# Tuning a minibinder for CGI-121, one step at a time

The target is the kinase binding protein CGI-121, modelled with this sequence: MKGLEKIQIMGFRAHIDNVGSTLSWIDEISGDCTIQLMNAPAVAGKKHALHATLHALNAFQEGYNIAHNLGMEICLRTSAQRQISKAINILGLKEGSMEICAVVVGCDDSIIKKMEEFFKRDDDVLIPEENTLKQIYGLSDLEIKSAGGLISLILEKTTLLIIDK

The starting design is a helical minibinder of 75 residues: MSEDEKYFERNVEKLVELVVRDLRAAYKVYEEGKMSEEGLKKFLERVRRKLLFLIIDIKIAKKFPEQYEKLFEGE

A model of the two together, with the target as the first chain:
């Protein structure tokens, strides 16, 4: 895939009137590149999203991707879910006010500027909130200590997705 | 030294220290007769997962060295 080393992780605030039309607009502006929008409260910062994106890219290069497109593979890896419906339940867009983590792979700066005009850029949505993440991923304080931290534990779950049943 | 050799040494040393610490604590509890079979299985599963995480992520770091290095920016 061209542009694999051009990965950008951005935070946005938005009011989503209709999920379907928002996703259609994203598909229109992205062209050949990838834009994946995710529920920011379920993402443990830029580190989590970037790490999951590298795993998704490797899965595509090596032919063990679960999803048919890179955007959805990023979503599966970020959520540590093998089932698309479960990943969408955790990370999918919903109507109303929303905090968005956007992963952009191989897109021109003009596409990024369109996103910044359409949504409100705010990278503070990417700051992890521990209680929310613990609840979403079912994490205990003991697990977090054992892994050396919340983010480390979530990265572990992403990495081990392909070997977990 | 290559980037994946540096990553391996840095992360393996830290992992070994943590595993040795955890093994010593587990062994002490075992000697005291306070370790259940369920407790031992959970401990071993944690060790297994840490090792697999390290091994798989070394492969990712080798494939995408510049992007993987960005994971440590802002630490």
């Amino acid at each position: 895939m061209k542009g694999l080393e051009k990965i950008q992780i951005m935070g946005f605030r938005a009011h989503i009137d209709n999920v379907g039309s928002t996703l259609s607009w994203i598909d229109e502006i992205s062209g050949d590149c990838t834009i994946q929008l995710m529920n920011a409260p379920a993402v443990a910062g830029k580190k989590h999203a970037l790490h999951a994106t590298l795993h998704a890219l490797n899965a595509f290069q090596e032919g063990y991707n679960i999803a048919h497109n890179l955007g959805m593979e990023i979503c599966l890896r970020t959520s540590a879910q093998r089932q698309i419906s479960k990943a969408i339940n955790i990370l999918g867009l919903k109507e109303g006010s929303m905090e968005i983590c956007a992963v952009v792979v191989g897109c021109d700066d003009s596409i990024i500027k369109k996103m910044e005009e359409f949504f409100k850029r705010d990278d503070d949505v990417l700051i992890p909130e521990e209680n929310t993440l613990k609840q979403i991923y079912g994490l205990s304080d003991l697990e977090i200590k054992s892994a050396g931290g919340l983010i480390s534990l979530i990265l572990e779950k992403t990495t081990l997705l392909i070997i977990d049943k | 030294m290559s980037e994946d050799e540096k990553y391996f040494e840095r992360n393996v040393e830290k992992l070994v220290e943590l595993v040795v610490r955890d093994l010593r604590a587990a062994y002490k509890v075992y000697e005291e007769g306070k370790m259940s079979e369920e407790g031992l299985k959970k401990f071993l599963e944690r060790v297994r997962r840490k090792l697999l995480f390290l091994i798989i992520d070394i492969k990712i770091a080798k494939k995408f060295p510049e992007q993987y290095e960005k994971l440590f920016e802002g630490e």

The site is mostly helical and joins two stretches of the target. One offers the nonpolar Leu50 and Leu54 among polar neighbours such as His51, His55 and Asn58. The other offers Leu155, Thr159, Leu160 and Ile163, with the acidic Glu156 and Asp164 nearby. The binder's second helix spans both stretches, and its third helix rests against the first.

Every structure and outcome here is computed, so each verdict reflects a predicted interface and not a laboratory measurement. Each step mutates the best binder so far, called the baseline, and is compared with it.

## Step 1. What happens with leucine in place of Arg49, histidine in place of Ile56 and tyrosine in place of Lys63?

Result: The modelled interface deteriorates sharply, and the starting design stays. All three positions lie on the second helix. In the baseline, Arg49 forms salt bridges with target Glu156 and Asp164, Ile56 rests on target Thr159, and Lys63 engages target Asn58 and Glu62. The mutant cannot be placed reliably on the target, and no single mutation can be blamed.

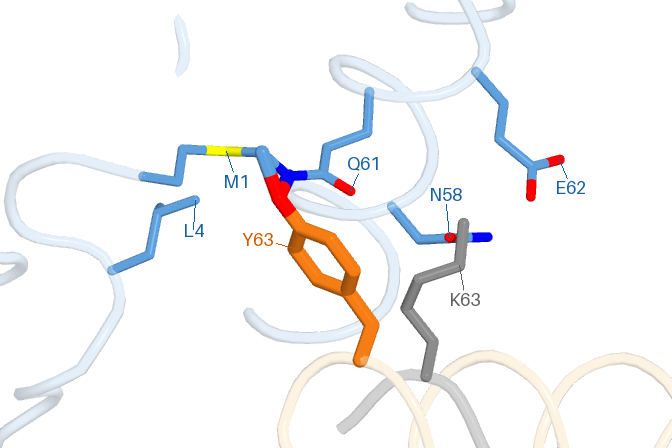
Tyrosine in place of Lys63 near target Asn58, Gln61 and Glu62, with the old side chain gray, the new one orange and the target's residues blue. In every panel, a dashed line is a polar contact in that particular model; the text goes by what most predictions agree on, which may be fewer bonds.

## Step 2. What does glutamine in place of Arg46 do?

Result: It is expected to enhance affinity, and it joins the baseline. On the second helix, glutamine keeps arginine's hydrogen bond to target Ser146 but gives up the salt bridge to target Glu156. Binder Ile56 gains a contact with target Ile162, while several other contacts drop away. These changes do not readily explain the gain.

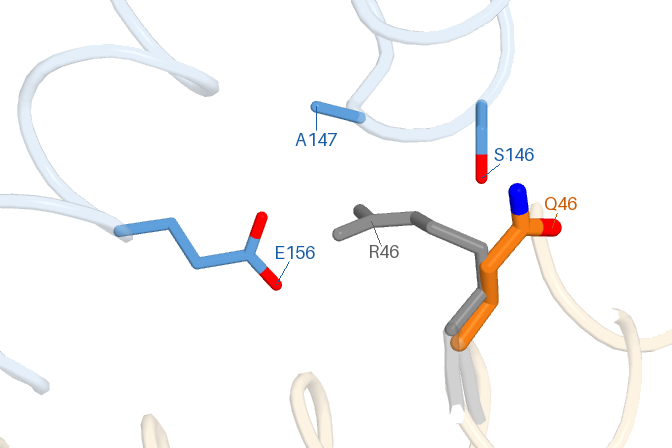
Glutamine in place of Arg46, beside target Ser146, Ala147 and Glu156.

## Step 3. How about glutamate in place of Lys28, alanine in place of Gly33 and lysine in place of Leu40?

Result: The modelled interface improves greatly, and all three mutations carry forward. Positions 28 and 33 are on the first helix and 40 is on the second, and none steadily touches the target before or after.

The contacts shift elsewhere. Binder Asp22 now settles against target Ala147 and Gly148 and hydrogen bonds to target Ser152, while binder Leu18, Arg21 and Lys50 lose earlier contacts in that region. Alanine favors a helix more than glycine does, so a subtly repositioned first helix is plausible, but the credit belongs to the mutations as a group.

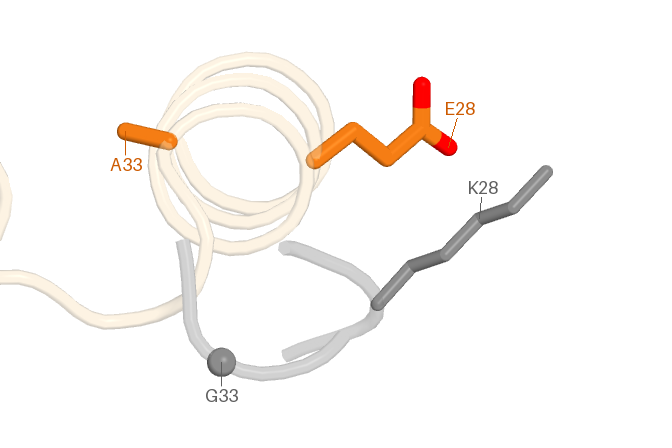
Glutamate in place of Lys28 and alanine in place of Gly33, with the old binder laid onto the new pose.

## Step 4. What comes of isoleucine in place of Glu75?

Result: Predicted affinity is about the same, so the baseline stands. The binder's last residue trades a salt bridge with target Lys47 for a glancing touch. Chain ends are often mobile and exposed to water, which may be why this charge pair counts for little.

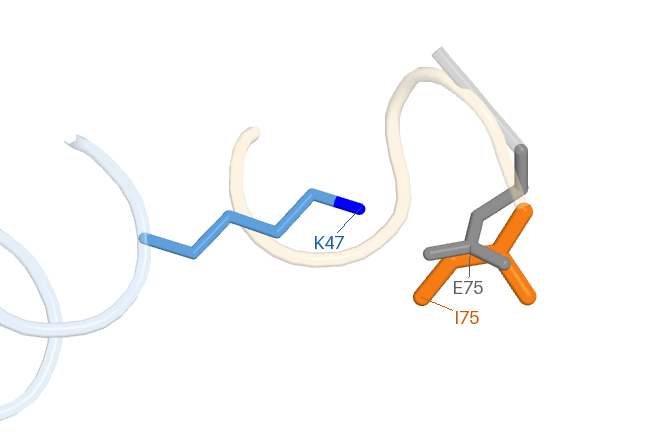
Isoleucine in place of Glu75, near target Lys47.

## Step 5. What about arginine in place of Glu32, lysine in place of Gln67 and glutamate in place of Leu71?

Result: The modelled interface holds level, and the mutations are not kept. On the first helix, Arg32 turns a salt bridge with target Lys145 into a meeting of like charges. On the third, Lys67 adds hydrogen bonds to the backbone of target Gly3 and Glu5, and Glu71 hydrogen bonds to target His51. Gains and losses may cancel, or each may be small.

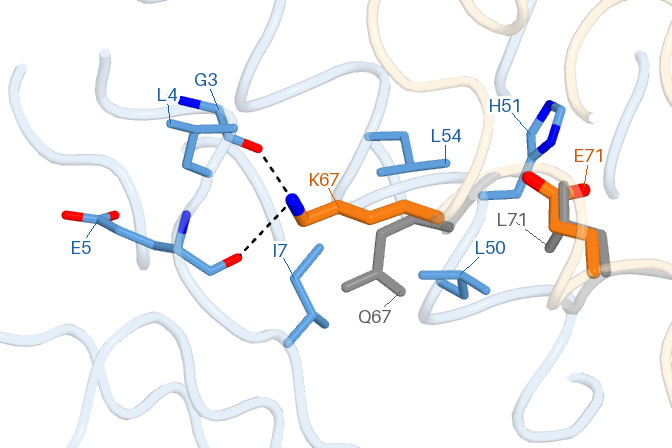
Lysine in place of Gln67 and glutamate in place of Leu71, with target Gly3, Glu5, Ile7, His51 and Leu54.

## Step 6. How does tyrosine in place of Ile56 fare?

Result: Expected affinity hardly moves, and isoleucine stays. Ile56 lies against target Thr159 and Ile163, whereas tyrosine keeps only the Thr159 contact. The larger ring appears to find nothing extra to grip.

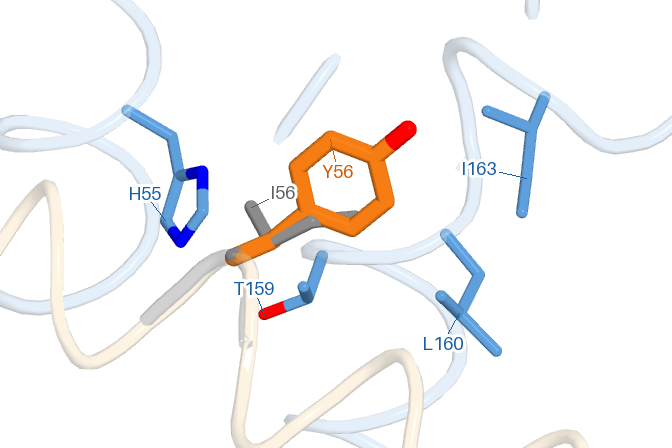
Tyrosine in place of Ile56, among target His55, Thr159, Leu160 and Ile163.

## Step 7. What follows from arginine in place of Gln46, tyrosine in place of Phe53 and glutamate in place of Lys63?

Result: The modelled interface is about as good as before, and the baseline holds. Arg46 restores its salt bridge with target Glu156. Midway along the second helix, Tyr53 covers target Leu155, Glu156 and Thr159 as phenylalanine does. Glu63 exchanges target Asn58 for Gln61 and sits near the like-charged Glu62.

Arginine returns at no net cost, so the advantage of glutamine in step 2 may depend on the surrounding sequence.

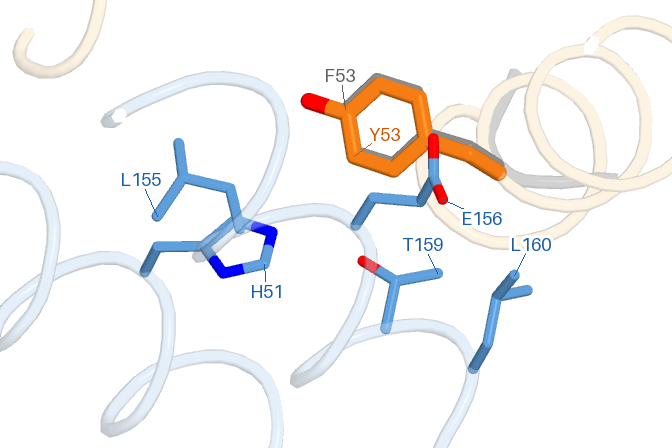
Tyrosine in place of Phe53, with target His51, Leu155, Glu156 and Thr159.

## Step 8. What does glutamate in place of Lys63 do alone?

Result: Predicted affinity is essentially unchanged, and lysine remains. Reversing the charge removes the salt bridge to target Glu62 and the hydrogen bond to target Asn58, but glutamate finds a new partner in target Gln61. This polar edge of the site seems able to accommodate either charge.

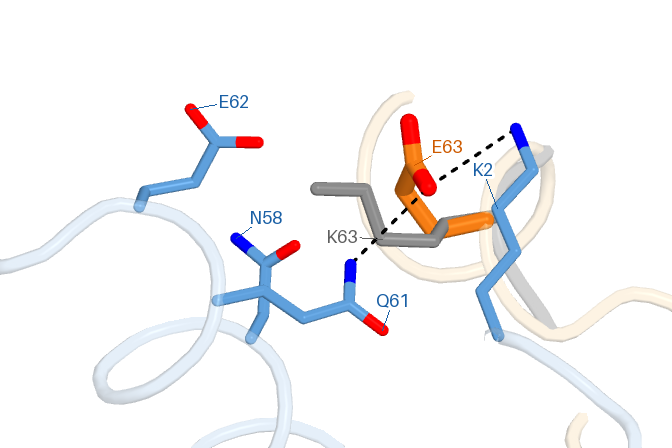
Glutamate in place of Lys63, beside target Asn58, Gln61 and Glu62.

## Step 9. What is the effect of arginine in place of Tyr7?

Result: The modelled interface neither improves nor deteriorates appreciably, so tyrosine stays. This position lies early in the first helix, and neither side chain makes lasting contact with the target, which fits the neutral outcome.

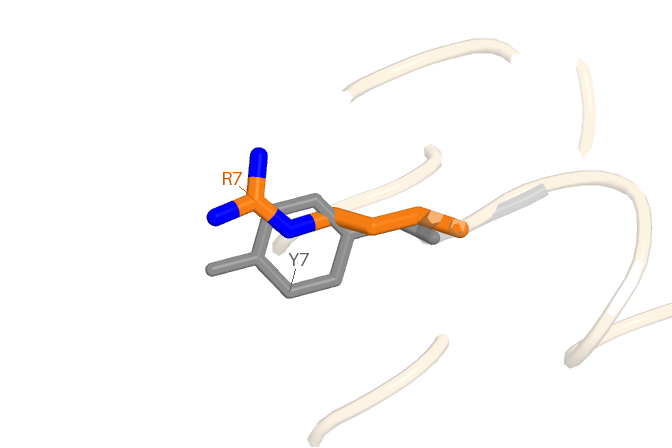
Arginine in place of Tyr7, with no target residue close enough to draw.

## Step 10. How about asparagine in place of Asp22, leucine in place of Lys42 and glutamate in place of Gln67?

Result: Little change in affinity is expected, and the baseline stands. Asn22 preserves aspartate's contacts with target Ala147, Gly148 and Ser152 and adds a hydrogen bond to the Ala147 backbone. Position 42, on the second helix, has no steady contact either way, and Glu67 still lies against target Ile7 and Leu54. The negative charge at position 22 appears dispensable when shape and hydrogen bonding are retained.

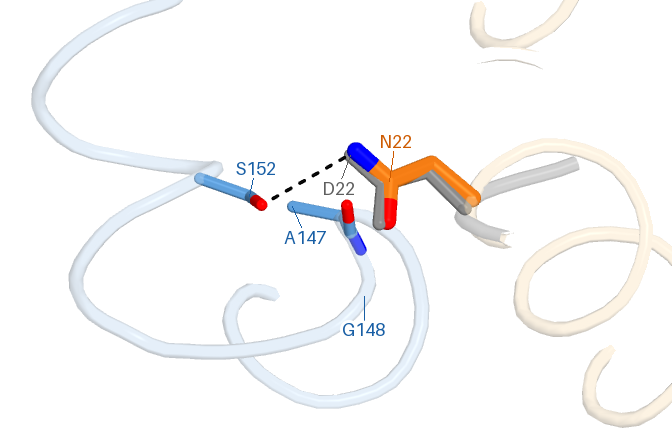
Asparagine in place of Asp22, next to target Ala147, Gly148 and Ser152.

## Step 11. What comes of alanine in place of Asp22, lysine in place of Arg49 and histidine in place of Lys63?

Result: The combination is expected to reduce affinity greatly and is dropped. No dependable model of the complex emerges, so the new contacts are unknown. Alanine cannot supply aspartate's side-chain hydrogen bond to target Ser152. Lysine has less reach than arginine toward target Glu156 and Asp164, and the mostly neutral histidine is a poorer charge partner for target Glu62. Any of these may contribute.

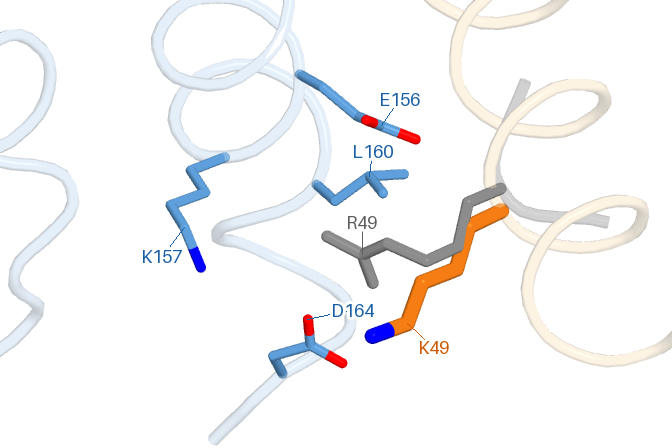
Lysine in place of Arg49, with target Glu156, Lys157, Leu160 and Asp164.

## Step 12. What happens with isoleucine in place of Leu52?

Result: The modelled interface is on a par with the baseline, and leucine is retained. On the second helix, Leu52 only grazes target Leu160 and Ile163, while isoleucine sits more firmly against Leu160. Rearranging the same nonpolar atoms apparently adds too little to matter.

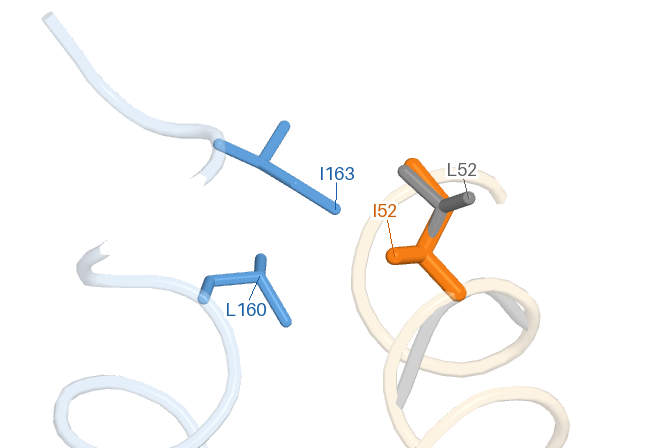
Isoleucine in place of Leu52, near target Leu160 and Ile163.

## Step 13. How does arginine in place of Ile56 fare?

Result: Computed affinity stays level, and the baseline is unchanged. Arginine leans on target Thr159 and Ile163 as isoleucine does, probably through the nonpolar stem of its side chain. Together with step 6, this suggests a permissive position.

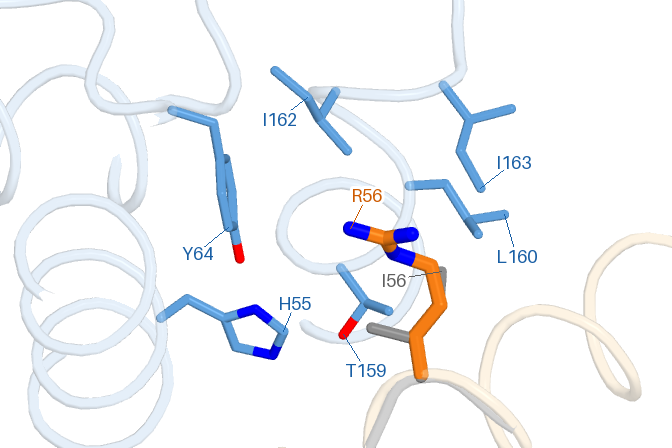
Arginine in place of Ile56, among target His55, Thr159, Ile162 and Ile163.

## Step 14. What about tyrosine in place of Asp22, asparagine in place of Phe53 and threonine in place of Lys63?

Result: The modelled interface deteriorates badly, and none is kept. Tyr22 loses the hydrogen bond to target Ser152 and merely brushes target Ala147. Asn53 hydrogen bonds to target Thr159 but no longer covers target Leu155, and Thr63 scarcely reaches target Asn58 and Gln61.

Binder Val29 and Glu32 also let go of target Lys145, suggesting a loosened first helix. Losing the aromatic ring at 53 may hurt too, but the effects cannot be separated.

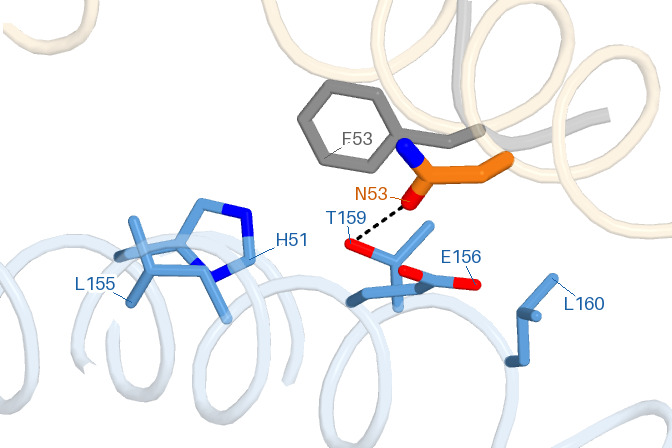
Asparagine in place of Phe53, with target Leu155, Glu156, Thr159 and Leu160.

## Step 15. What does asparagine in place of Arg49 do?

Result: Predicted affinity is much the same, and arginine stays. Asparagine still rests against target Glu156 and Leu160 but forfeits the salt bridges to target Glu156 and Asp164. The neighbouring binder Arg48 now pairs with Asp164, which may compensate. Position 49 evidently need not carry a charge in this baseline.

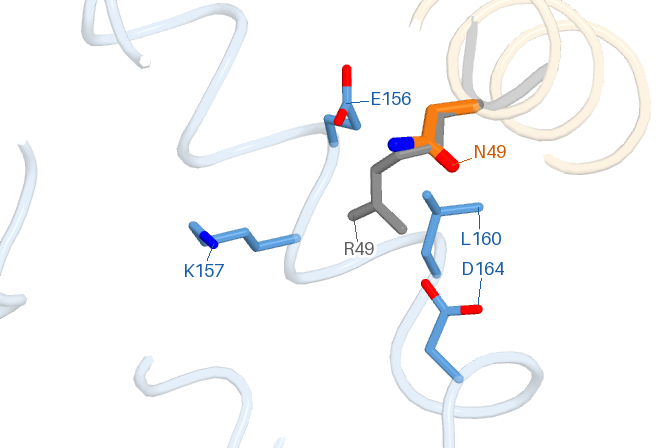
Asparagine in place of Arg49, beside target Glu156, Leu160 and Asp164.

## Step 16. What is the effect of lysine in place of Gln67 alone?

Result: The modelled interface shows no real gain or loss, so glutamine remains. Lysine keeps the contacts with target Ile7 and Leu54 and again hydrogen bonds to the backbone of target Gly3 and Glu5. Such bonds may simply replace ones those groups would make with water.

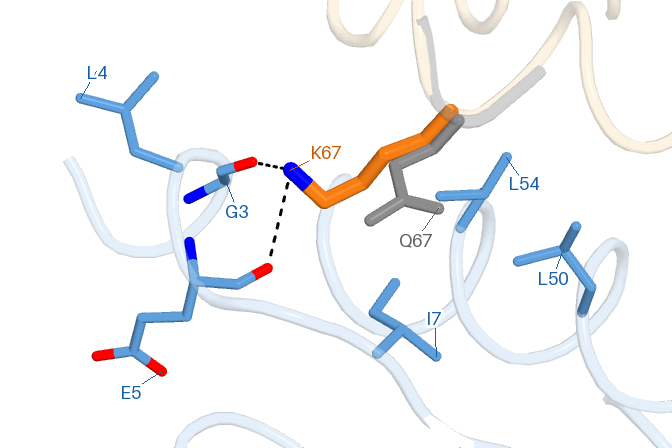
Lysine in place of Gln67, near target Gly3, Glu5, Ile7 and Leu54.

## Step 17. What follows from isoleucine in place of Asp22, histidine in place of Arg49 and valine in place of Ile60?

Result: These mutations are expected to reduce affinity steeply, and the baseline holds. On the second helix, Val60 keeps isoleucine's contacts with target Leu54, His55 and Asn58. However, Ile22 has no steady hold on the target, and His49 retains only target Leu160. Binder Glu32 parts from target Lys145, and binder Gln46 from target Ser146 and Glu156. The losses point toward positions 22 and 49, without proving either responsible.

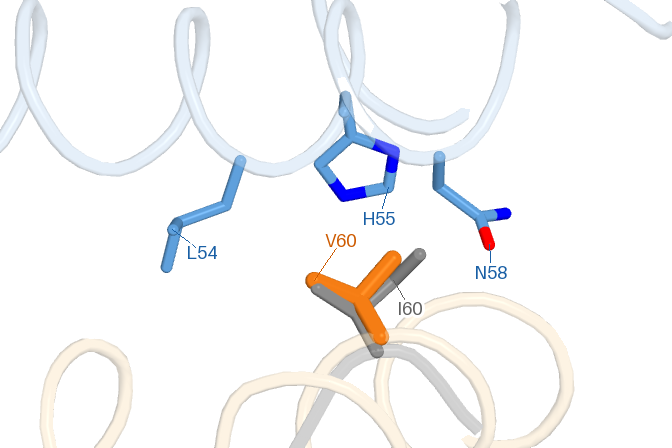
Valine in place of Ile60, with target Leu54, His55 and Asn58.

## Step 18. What happens with isoleucine in place of Asp22, tyrosine in place of Gln46 and phenylalanine in place of Arg49?

Result: The modelled interface deteriorates severely, and the mutations are discarded. The binder's placement is too uncertain to read new contacts. In the baseline, these residues make polar contacts with target Ser152, Glu156 and Asp164. Bulky, largely nonpolar replacements could crowd that patch and leave its polar groups without partners.

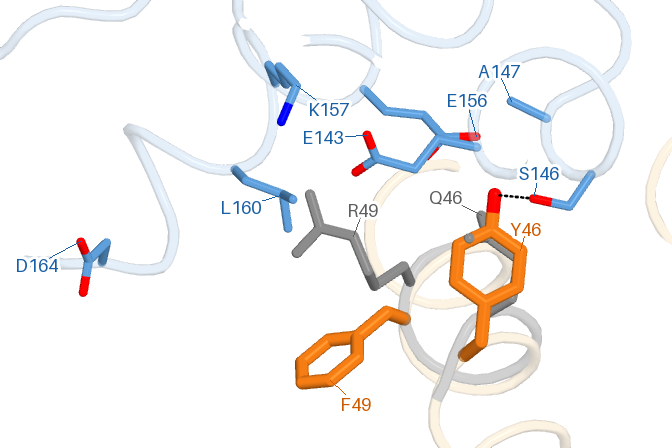
Tyrosine in place of Gln46 and phenylalanine in place of Arg49, near target Ser146, Glu156, Leu160 and Asp164.

## The best design

The best design comes from step 3, with glutamate in place of Lys28, alanine in place of Gly33, lysine in place of Leu40 and glutamine in place of Arg46. Its interface is modelled with confidence and is predicted to be far better than the starting one.

Its sequence is: MSEDEKYFERNVEKLVELVVRDLRAAYEVYEEAKMSEEGKKKFLEQVRRKLLFLIIDIKIAKKFPEQYEKLFEGE

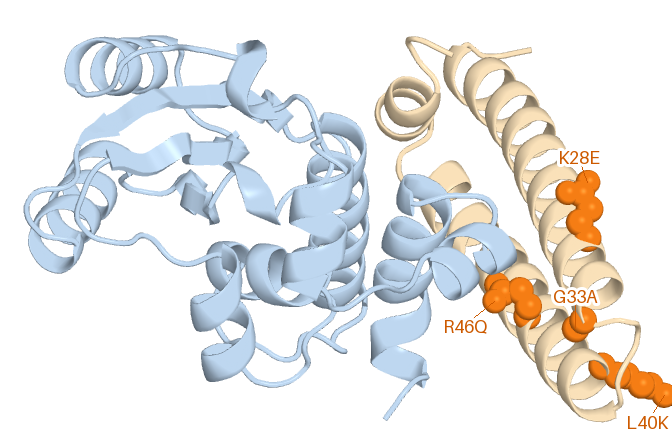
The whole final complex, with the target pale blue, the binder pale orange and the side chains that differ from the start as orange spheres.

## What CGI-121 wants from a binder

The predictions favor a binder that spans both stretches of the site. Its aromatic Phe53 covers target Leu155 and Thr159, its largely nonpolar Ile60, Phe64 and Tyr68 gather around target Leu54, and its Asp57 hydrogen bonds to target His51, His55 and Thr159. None of these is mutated alone, so their importance is inferred mainly from the structure. Tyrosine also appears acceptable at 53.

The predictions also favor a first helix seated against target residues 145 to 152, with a small polar side chain, aspartate or asparagine, at binder position 22. Nearby, glutamine suits binder position 46, and arginine or asparagine suits 49. Positions outside the interface deserve attention too, since the largest predicted gain comes from a group of them.

The combinations to avoid put alanine, isoleucine or tyrosine at 22 while also changing 49 or 53. Leucine, lysine, histidine and phenylalanine at 49 likewise appear only in much poorer designs, though always alongside other mutations. By contrast, binder positions 52, 56, 63, 67 and 75 tolerate the single mutations tried, and extra bulk or hydrogen bonds there bring no predicted gain in affinity.